# Shaping a minibinder against an Rrf2 family regulator

The surface this binder covers is a helix of the target and a neighbouring strand and loop, where valines and leucines lie among positively charged arginines and a lysine. The target is a bacterial transcriptional regulator of the Rrf2 family, and the binder is a helical protein of 89 residues.

Target sequence: MATNCRFAFGVHVMSVLALNPEENYSSDTLGHTVNTNPVVIRRLLLDLKEAGLVETQRGPGGGAKLARAADEINLAQIYRAASGEVEPFGEHPHQPAQCCQVGREIKHVLERVSESARRAVEAEFEAVTLADVLSEIKNPVPL

Starting binder: LSEEERYYILDRFASMIKEALDKDADDDEKAEMEDALEEIMDEYIESGGKMTPDEMVDKFAEHMDAGFDEEQRERLAEIFSEFKELLGA

Predicted structure:
């Protein structure tokens, strides 16, 4: 399953928009650079728009553009918009056995630990702006 | 259906509907059409192939919060007949 790709696609899309913030980009153009189906891009753009990160314009020369300056957007905002309701670590598909102590307690314990891990990931993303990403793209580290 | 095949079908049929309605749909409208088509696709599959093209038009209209005249409904029904045939095999 490629659900984890949405964060990468989100950052990719937002980086393209940030390179030329006065230009509008179509889902077809963005699909080309990301190398995925435009349906995926259109859905992603709606999520980014709902999060206040992207705005769209109709008509000739229309499309998607940043709603805020690149230095005002961090990767945690993109992560939440692109990955929002999906749990990063998965959960038991069925209720564990309640006749034993481990089965009764394991989901609560994992929920607490997983929430802590999720917050740590978001904290790391919060420290990186889209402007930081764009800067690294423009000035890549030589190999 | 693979995930790639689903996206191809959604993109294709959203384009056919846009053309049939003679509308210049933007990316937001295309995304709404694709969401409606996916809901209809999933319901058709879950029902074991028991939705008619006319029922699909009704669900599409409901999802899009749109009214369609007789000519538009006929064109949409033709598109959904092809959609059903593609899915129902």
């Amino acid at each position: 399953m490629a659900t984890n790709c949405r964060f990468a696609f989100g950052v990719h899309v937002m980086s393209v928009l940030a390179l030329n913030p006065e230009e509008n980009y179509s889902s077809d153009t963005l699909g080309h650079t990301v190398n995925t189906n435009p349906v995926v891009i259109r859905r992603l753009l709606l999520d980014l728009k709902e999060a206040g990160l992207v705005e769209t314009q109709r008509g000739p020369g229309g499309g998607a553009k940043l709603a805020r300056a690149a230095d005002e957007i961090n990767l945690a905002q993109i992560y939440r918009a692109a990955s929002g309701e999906v749990e990063p670590f998965g959960e038991h598909p069925h209720q564990p056995a309640q006749c034993c102590q481990v089965g009764r307690e394991i989901k609560h314990v994992l929920e607490r630990v997983s929430e802590s891990a999720r917050r740590a990931v978001e904290a790391e993303f919060e420290a990186v702006t889209l402007a930081d990403v764009l800067s690294e793209i423009k000035n890549p580290v030589p190999l | 259906l693979s995930e790639e095949e689903r996206y191809y079908i959604l993109d294709r049929f959203a384009s056919m509907i846009k053309e049939a309605l003679d509308k210049d749909a933007d990316d937001d409208e295309k995304a709404e059409m694709e969401d409606a088509l996916e809901e209809i696709m999933d319901e058709y599959i879950e029902s074991g192939g028991k939705m008619t093209p006319d029922e699909m038009v009704d669900k599409f209209a409901e999802h899009m919060d749109a009214g369609f005249d007789e000519e538009q409904r006929e064109r949409l029904a033709e598109i959904f007949s092809e959609f059903k045939e593609l899915l129902g095999a």

Nothing here is measured: every structure and every effect on binding is a computed prediction. Each mutant carries edits to the binder and is compared with the template, the best design so far, which is initially the starting binder.

## What comes of leucine in place of Asp27, and glutamate in place of Asp28 and Ser81?

Prediction: a gain, and this mutant becomes the template. Binder Asp27 hydrogen-bonds to target Ser27 and forms a salt bridge with target Arg42; leucine instead rests against the target's Leu45, Leu46 and Thr56. Binder Glu28 keeps the links to target Lys49 and Thr56 and also touches Leu46, while position 81 makes no lasting contact. Covering the target's leucines is a plausible benefit, though no edit is tested alone.

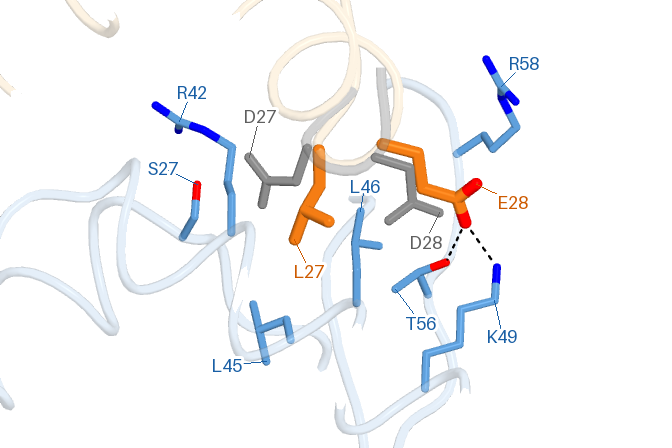
Leucine in place of Asp27 and glutamate in place of Asp28 near target Arg42, Leu45, Leu46, Lys49 and Thr56, with old side chains gray, new ones orange and target residues blue. These views use one predicted model apiece and draw its polar contacts as dashes; the text counts only contacts that most of the models share.

## How does the binder fare with glutamine in place of Leu10 and leucine in place of Glu34?

Prediction: a large loss, so the template stays. Both original side chains touch target Val39, and binder Glu34 also pairs with target Arg42. The mutant has no reliable binding pose, and either edit could be responsible.

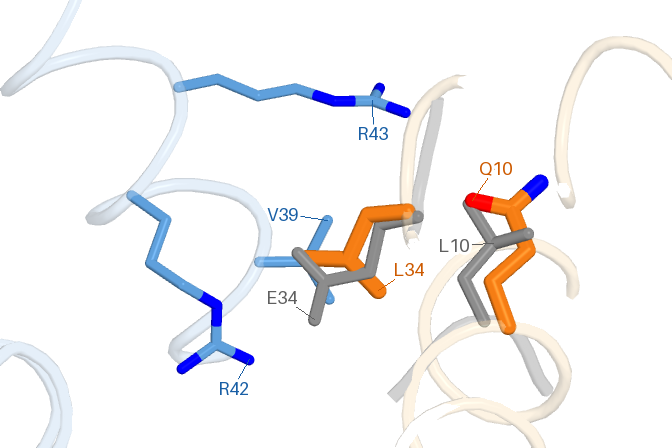
Glutamine in place of Leu10 and leucine in place of Glu34, laid onto the earlier pose near target Val39, Arg42 and Arg43.

## What does glutamate in place of Leu10 do alone?

Prediction: the loss is large, and the edit is dropped. Leucine lies against target Val39, whereas the glutamate mutant finds no convincing placement. A charge probably suits this nonpolar spot poorly, and it might also disturb the binder's own helix packing.

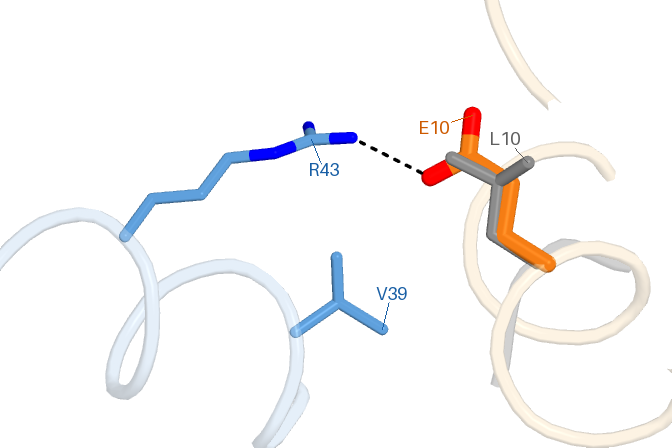
Glutamate in place of Leu10, with target Val39 and Arg43.

## What follows from tyrosine in place of Asp11?

Prediction: this edit brings a gain and enters the template. The aspartate touches target Val39 and pairs with Arg42. Tyrosine gives up the salt bridge but lies across both Pro38 and Val39 of the target, suggesting that the ring's broader contact more than compensates.

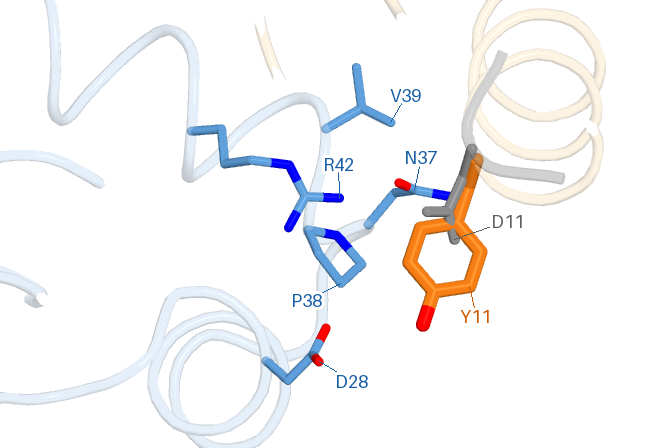
Tyrosine in place of Asp11, with target Asp28, Asn37, Pro38, Val39 and Arg42.

## What happens with leucine in place of Tyr7 and valine in place of Ala31?

Prediction: a gain, with both edits carried forward. Leucine preserves the tyrosine's packing against target Asn37, Val39 and Val40, and the backbone hydrogen bond to Asn37. Binder Ala31 touches only target Arg42, while valine also reaches Arg43 and Leu46. That fuller fit may explain the result, though the edits are not separated. Elsewhere, binder Asp24 gains a backbone hydrogen bond with target Arg58, and binder Glu28 loses its bond to target Thr56.

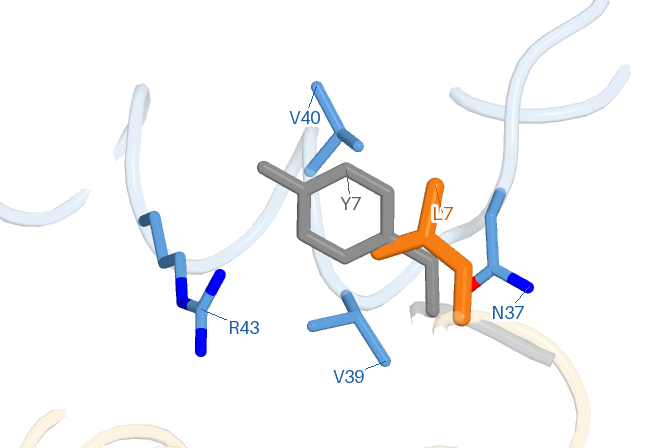
Leucine in place of Tyr7, with target Asn37, Val39, Val40 and Arg43.

## What about aspartate in place of Tyr11 and Glu34, lysine in place of Ser15 and serine in place of Lys30?

Prediction: together they yield a gain and form the new template. Binder Asp11 recovers the salt bridge to target Arg42, but trades the tyrosine's hydrogen bond to target Asp28 for a like-charge approach. Binder Lys15 pairs with that same Asp28, where serine made no steady contact.

Binder Ser30 only grazes target Arg42, which the lysine lay against, and binder Asp34 keeps the glutamate's contacts. Better charge matching is a reasonable inference. Since tyrosine beats aspartate at position 11 as a lone edit, the other edits may be what makes this reversal affordable.

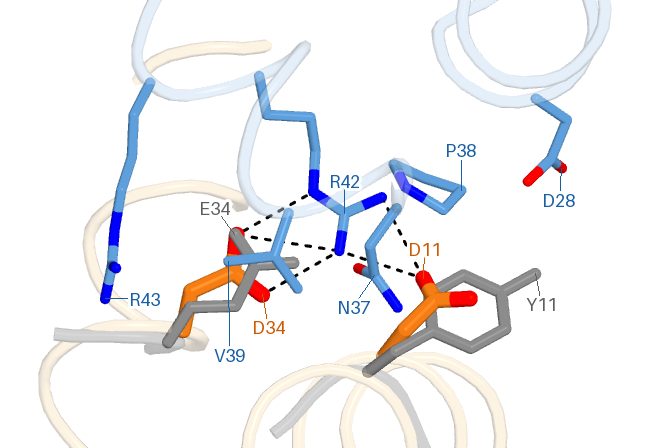
Aspartate in place of Tyr11 and Glu34, with target Asp28, Pro38, Val39 and Arg42.

## Where do leucine in place of Lys15, histidine in place of Leu27, methionine in place of Glu29 and proline in place of Ser30 lead?

Prediction: to a large loss, leaving the template unchanged. The pose shifts, and binder His27 sits against target Gly59 and Pro60, away from the leucine patch. Salt bridges from binder positions 11, 15 and 29 to target Arg42, Asp28 and Arg58, respectively, disappear. Binder Pro30 touches target Arg58, but apparently cannot make up for so much disruption.

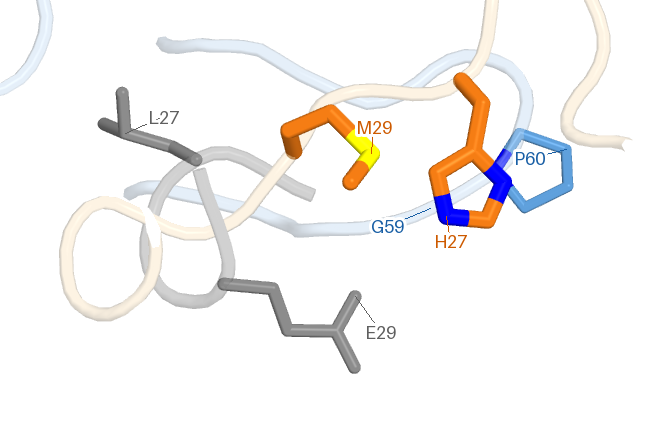
Histidine in place of Leu27 and methionine in place of Glu29 near target Gly59 and Pro60, with the old binder laid onto the new pose.

## What is the effect of isoleucine in place of Lys18 and serine in place of Asp69?

Prediction: a loss, and neither edit is kept. Binder Lys18 lies near the like charge of target Arg42, so removing it might seem helpful. Neither new side chain holds a target contact, but binder Leu27 slips off target Arg42 and Leu45. The contacts do not reveal why.

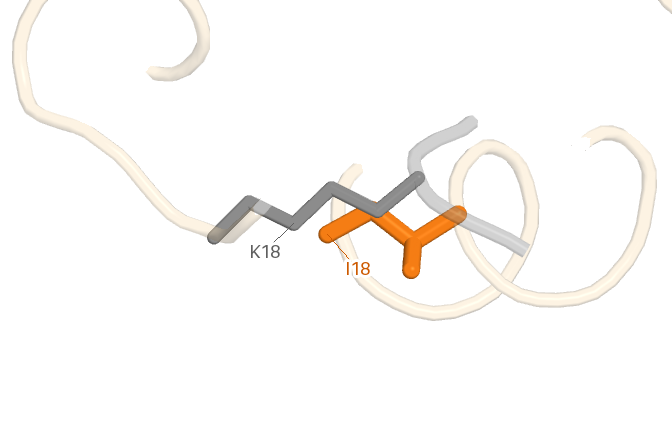
Isoleucine in place of Lys18, with no target residue near enough to draw.

## What comes of phenylalanine in place of Leu10, isoleucine in place of Leu27, asparagine in place of Asp34 and glutamine in place of Glu38?

Prediction: the mutant suffers a large loss and is set aside. No dependable pose emerges. The amides remove the charges that pair with target Arg42 and Arg43, while the other edits reshape side chains facing target Val39 and the leucine patch. Their shares of the damage are unknown.

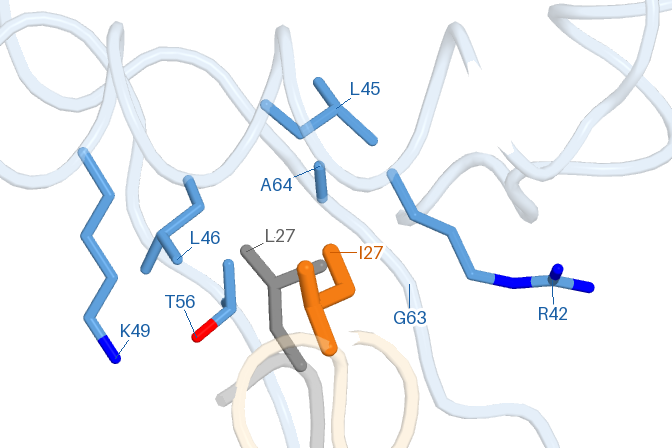
Isoleucine in place of Leu27, with target Arg42, Leu45, Leu46 and Thr56.

## How do glutamate in place of Asp24, proline in place of Ala25, serine in place of Asp26 and phenylalanine in place of Ile45 fare?

Prediction: essentially no change, so the template stands. Binder Glu24 touches target Gly59 without the aspartate's hydrogen bond. Binder Pro25 and Ser26 merely brush target Arg58, ending the salt bridge from position 26, and position 45 stays off the interface. This binder loop appears tolerant.

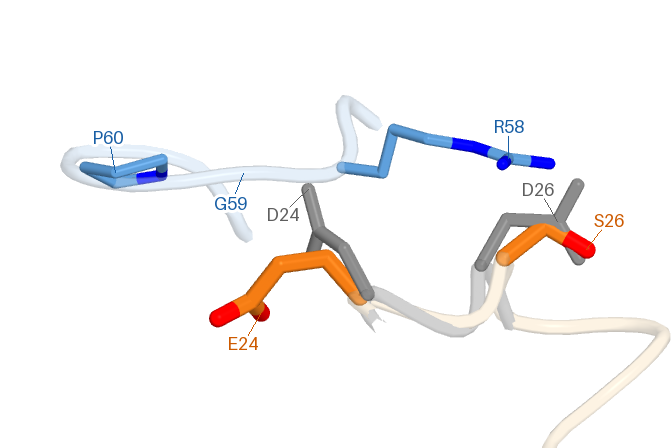
Glutamate in place of Asp24 and serine in place of Asp26, with target Arg58, Gly59 and Pro60.

## What happens with alanine in place of Leu7, arginine in place of Tyr8, lysine in place of Val31 and leucine in place of Glu38?

Prediction: a large loss, and the edits are discarded. The mutant cannot be placed with confidence. Alanine offers less to the target's valines, lysine brings positive charge toward target Arg42 and Arg43, and leucine cannot keep the salt bridge to Arg43. Any could contribute, as could the arginine, whose predecessor only skims target Asn37.

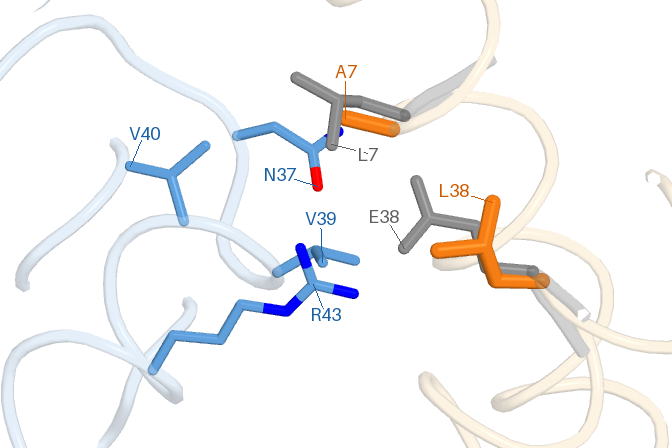
Alanine in place of Leu7 and leucine in place of Glu38, with target Asn37, Val39, Val40 and Arg43.

## What follows from glutamate in place of Leu7 and Asp11, phenylalanine in place of Leu27 and alanine in place of Asp35?

Prediction: the set produces a large loss and is not adopted. Binder Glu7 pairs with target Arg43 but stops packing against Asn37 and Val39, while binder Ala35 gives up its bridge to Arg43. Binder Glu11 and Phe27 retain their predecessors' partners. Bridges from binder Lys15 and Glu29 also vanish, so the cost may be spread widely.

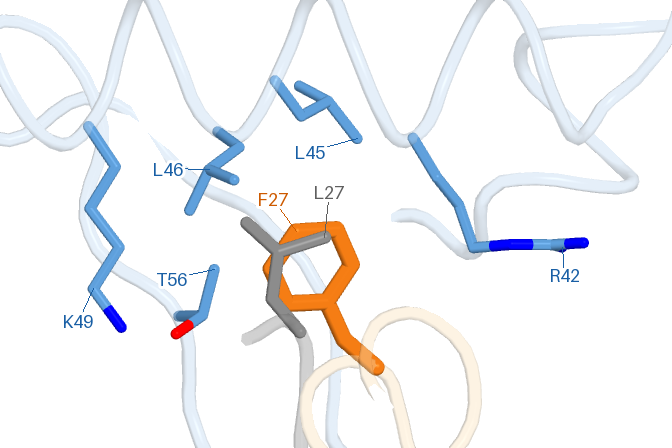
Phenylalanine in place of Leu27, with target Arg42, Leu45, Leu46, Lys49 and Thr56.

## What about alanine in place of Glu46, glutamate in place of Lys50 and serine in place of Asp69?

Prediction: little difference, and the template is retained. None of these positions steadily touches the target, before or after. Serine at 69 is tolerated here, which hints that the earlier loss involving it owes more to the edit at binder Lys18.

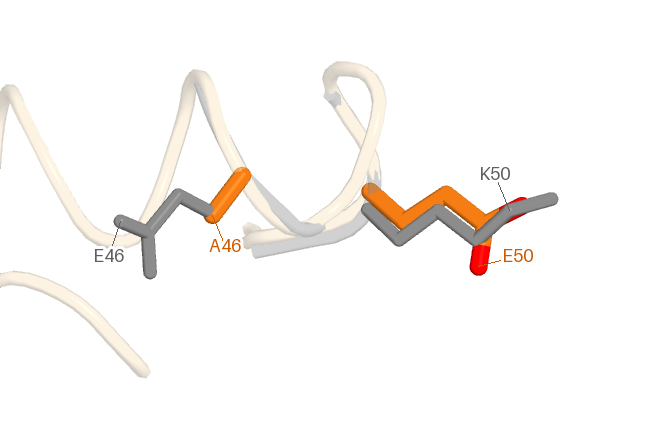
Alanine in place of Glu46 and glutamate in place of Lys50, with no target residue near enough to draw.

## Where do aspartate in place of Tyr8, phenylalanine in place of Asp24, proline in place of Asp26 and methionine in place of Leu27 lead?

Prediction: the result is a large loss, so none is kept. Binder Asp8 gains a hydrogen bond to target Asn37, but positions 24, 26 and 27 all lose their hold, and binder Glu29 parts from target Arg58. Because the loop tolerates other edits, leaving the leucine patch is a plausible, unproven cause.

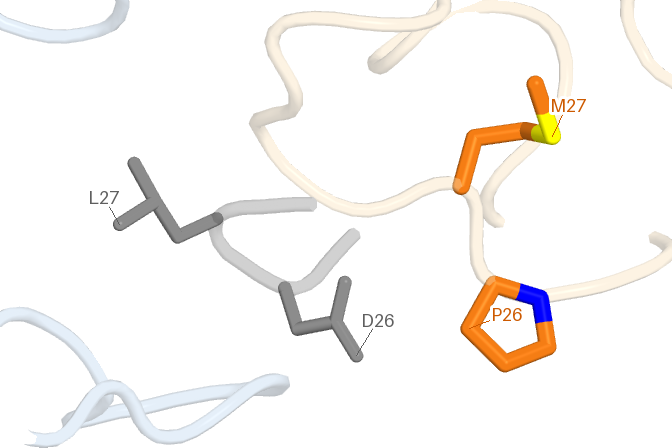
Methionine in place of Leu27 and proline in place of Asp26, with the old binder laid onto the new pose and no target residue near enough to draw.

## What does glutamate in place of Asp24 do alone?

Prediction: no appreciable change, and the template keeps aspartate. The hydrogen bond to the backbone of target Gly59 gives way to glancing contact with that loop, so the bond seems dispensable.

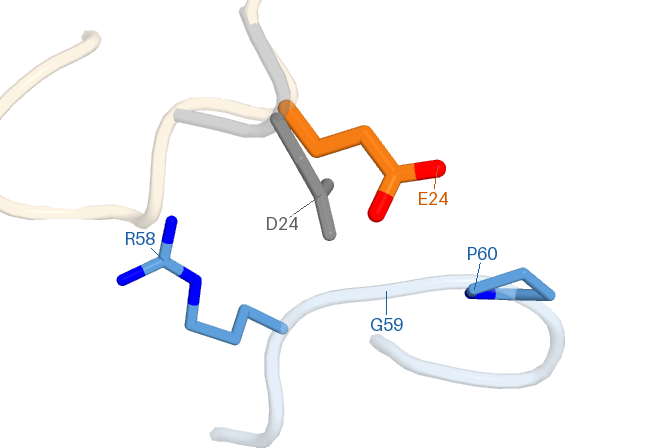
Glutamate in place of Asp24, with target Arg58, Gly59 and Pro60.

## What does serine in place of Asp26 do alone?

Prediction: the mutant is level with the template and does not replace it. Serine hardly reaches target Arg58 and cannot form the aspartate's salt bridge. That pair probably adds little, perhaps because water competes for both charges.

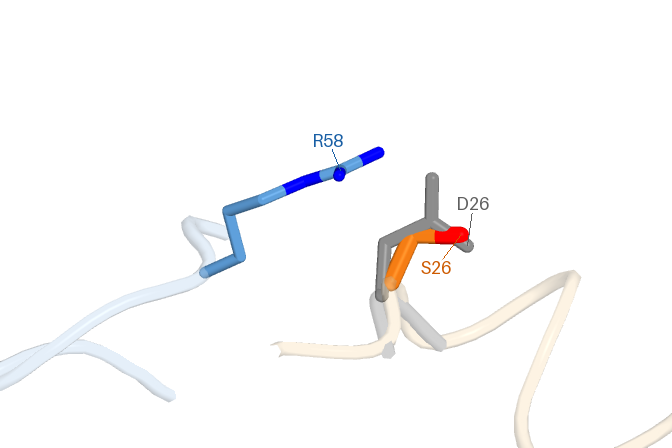
Serine in place of Asp26, with target Arg58.

## What comes of isoleucine in place of Leu10 and glutamate in place of Asp24?

Prediction: neither gain nor loss, so the template stays. Isoleucine settles against target Val39, which leucine now only grazes, but binder Leu7 leaves target Val40. Binder Glu24 again lacks the hydrogen bond to target Gly59.

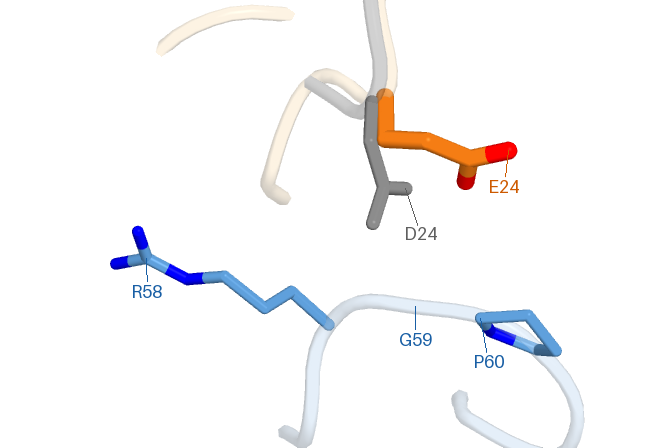
Glutamate in place of Asp24, shown beside target Arg58, Gly59 and Pro60.

## How does the binder fare with tyrosine in place of Val31?

Prediction: this single edit causes a large loss and is dropped. Valine fits against target Arg42, Arg43 and Leu46. With tyrosine the pose shifts: the ring occupies target Arg42, Leu45, Leu46 and Thr56, and binder Leu27 loses its packing on the arginine and both leucines. The ring appears too bulky to share this surface.

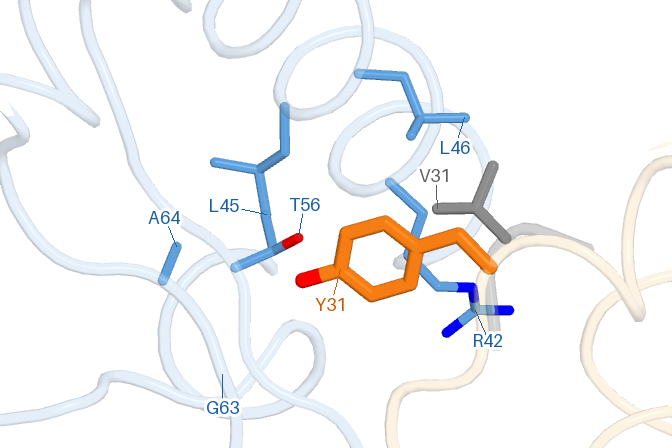
Tyrosine in place of Val31 near target Arg42, Leu45, Leu46 and Thr56, with the old binder laid onto the new pose.

## What does isoleucine in place of Leu10 do alone?

Prediction: about the same as the template, which remains. Closer contact with target Val39 again comes with binder Leu7 leaving target Val40, and the two effects may cancel.

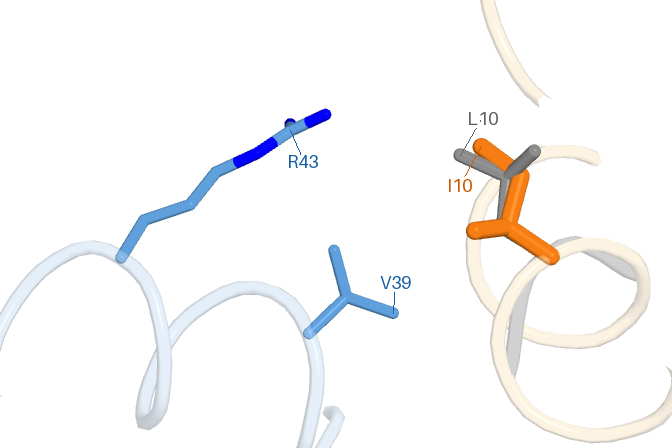
Isoleucine in place of Leu10, with target Val39 and Arg43.

## The final design

The best design overall is the template formed when aspartate returns to position 11. It differs from the starting binder by Leu7, Lys15, Leu27, Glu28, Ser30, Val31, Asp34 and Glu81. It shows a large predicted gain over the start, with a confidently modelled interface.

Final binder: LSEEERLYILDRFAKMIKEALDKDADLEESVEMDDALEEIMDEYIESGGKMTPDEMVDKFAEHMDAGFDEEQRERLAEIFEEFKELLGA

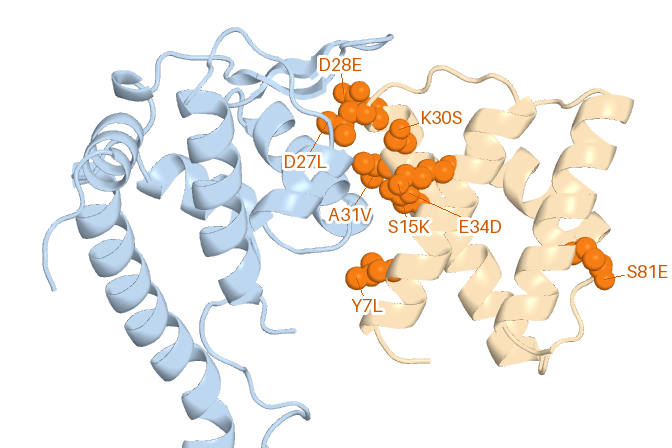
The whole final complex, with the target pale blue, the binder pale orange and side chains that differ from the start as orange spheres.

## What this target wants from a binder

The predictions favor moderately sized nonpolar side chains on two patches. Binder Leu7 covers target Asn37, Val39 and Val40, with leucine or isoleucine nearby at position 10. Binder Leu27 covers target Leu45, Leu46 and Thr56, and binder Val31 fits beside it against target Arg42, Arg43 and Leu46.

Around these patches, the favored design matches charges. Binder Asp11 and Asp34 meet target Arg42, Asp35 and Glu38 meet target Arg43, Glu28 meets target Lys49, Glu29 meets target Arg58, and Lys15 meets target Asp28. Most of these pairs are not tested singly, and tyrosine also serves at position 11. The binder's loop contacts at 24 and 26 appear optional.

The clearest things to avoid are glutamate at binder position 10 and a bulky ring at 31, each a large predicted loss alone. With less certainty, the predictions also favor keeping binder Lys18, and avoiding combinations that replace Leu7 or Leu27 while removing acidic partners of the target's arginines.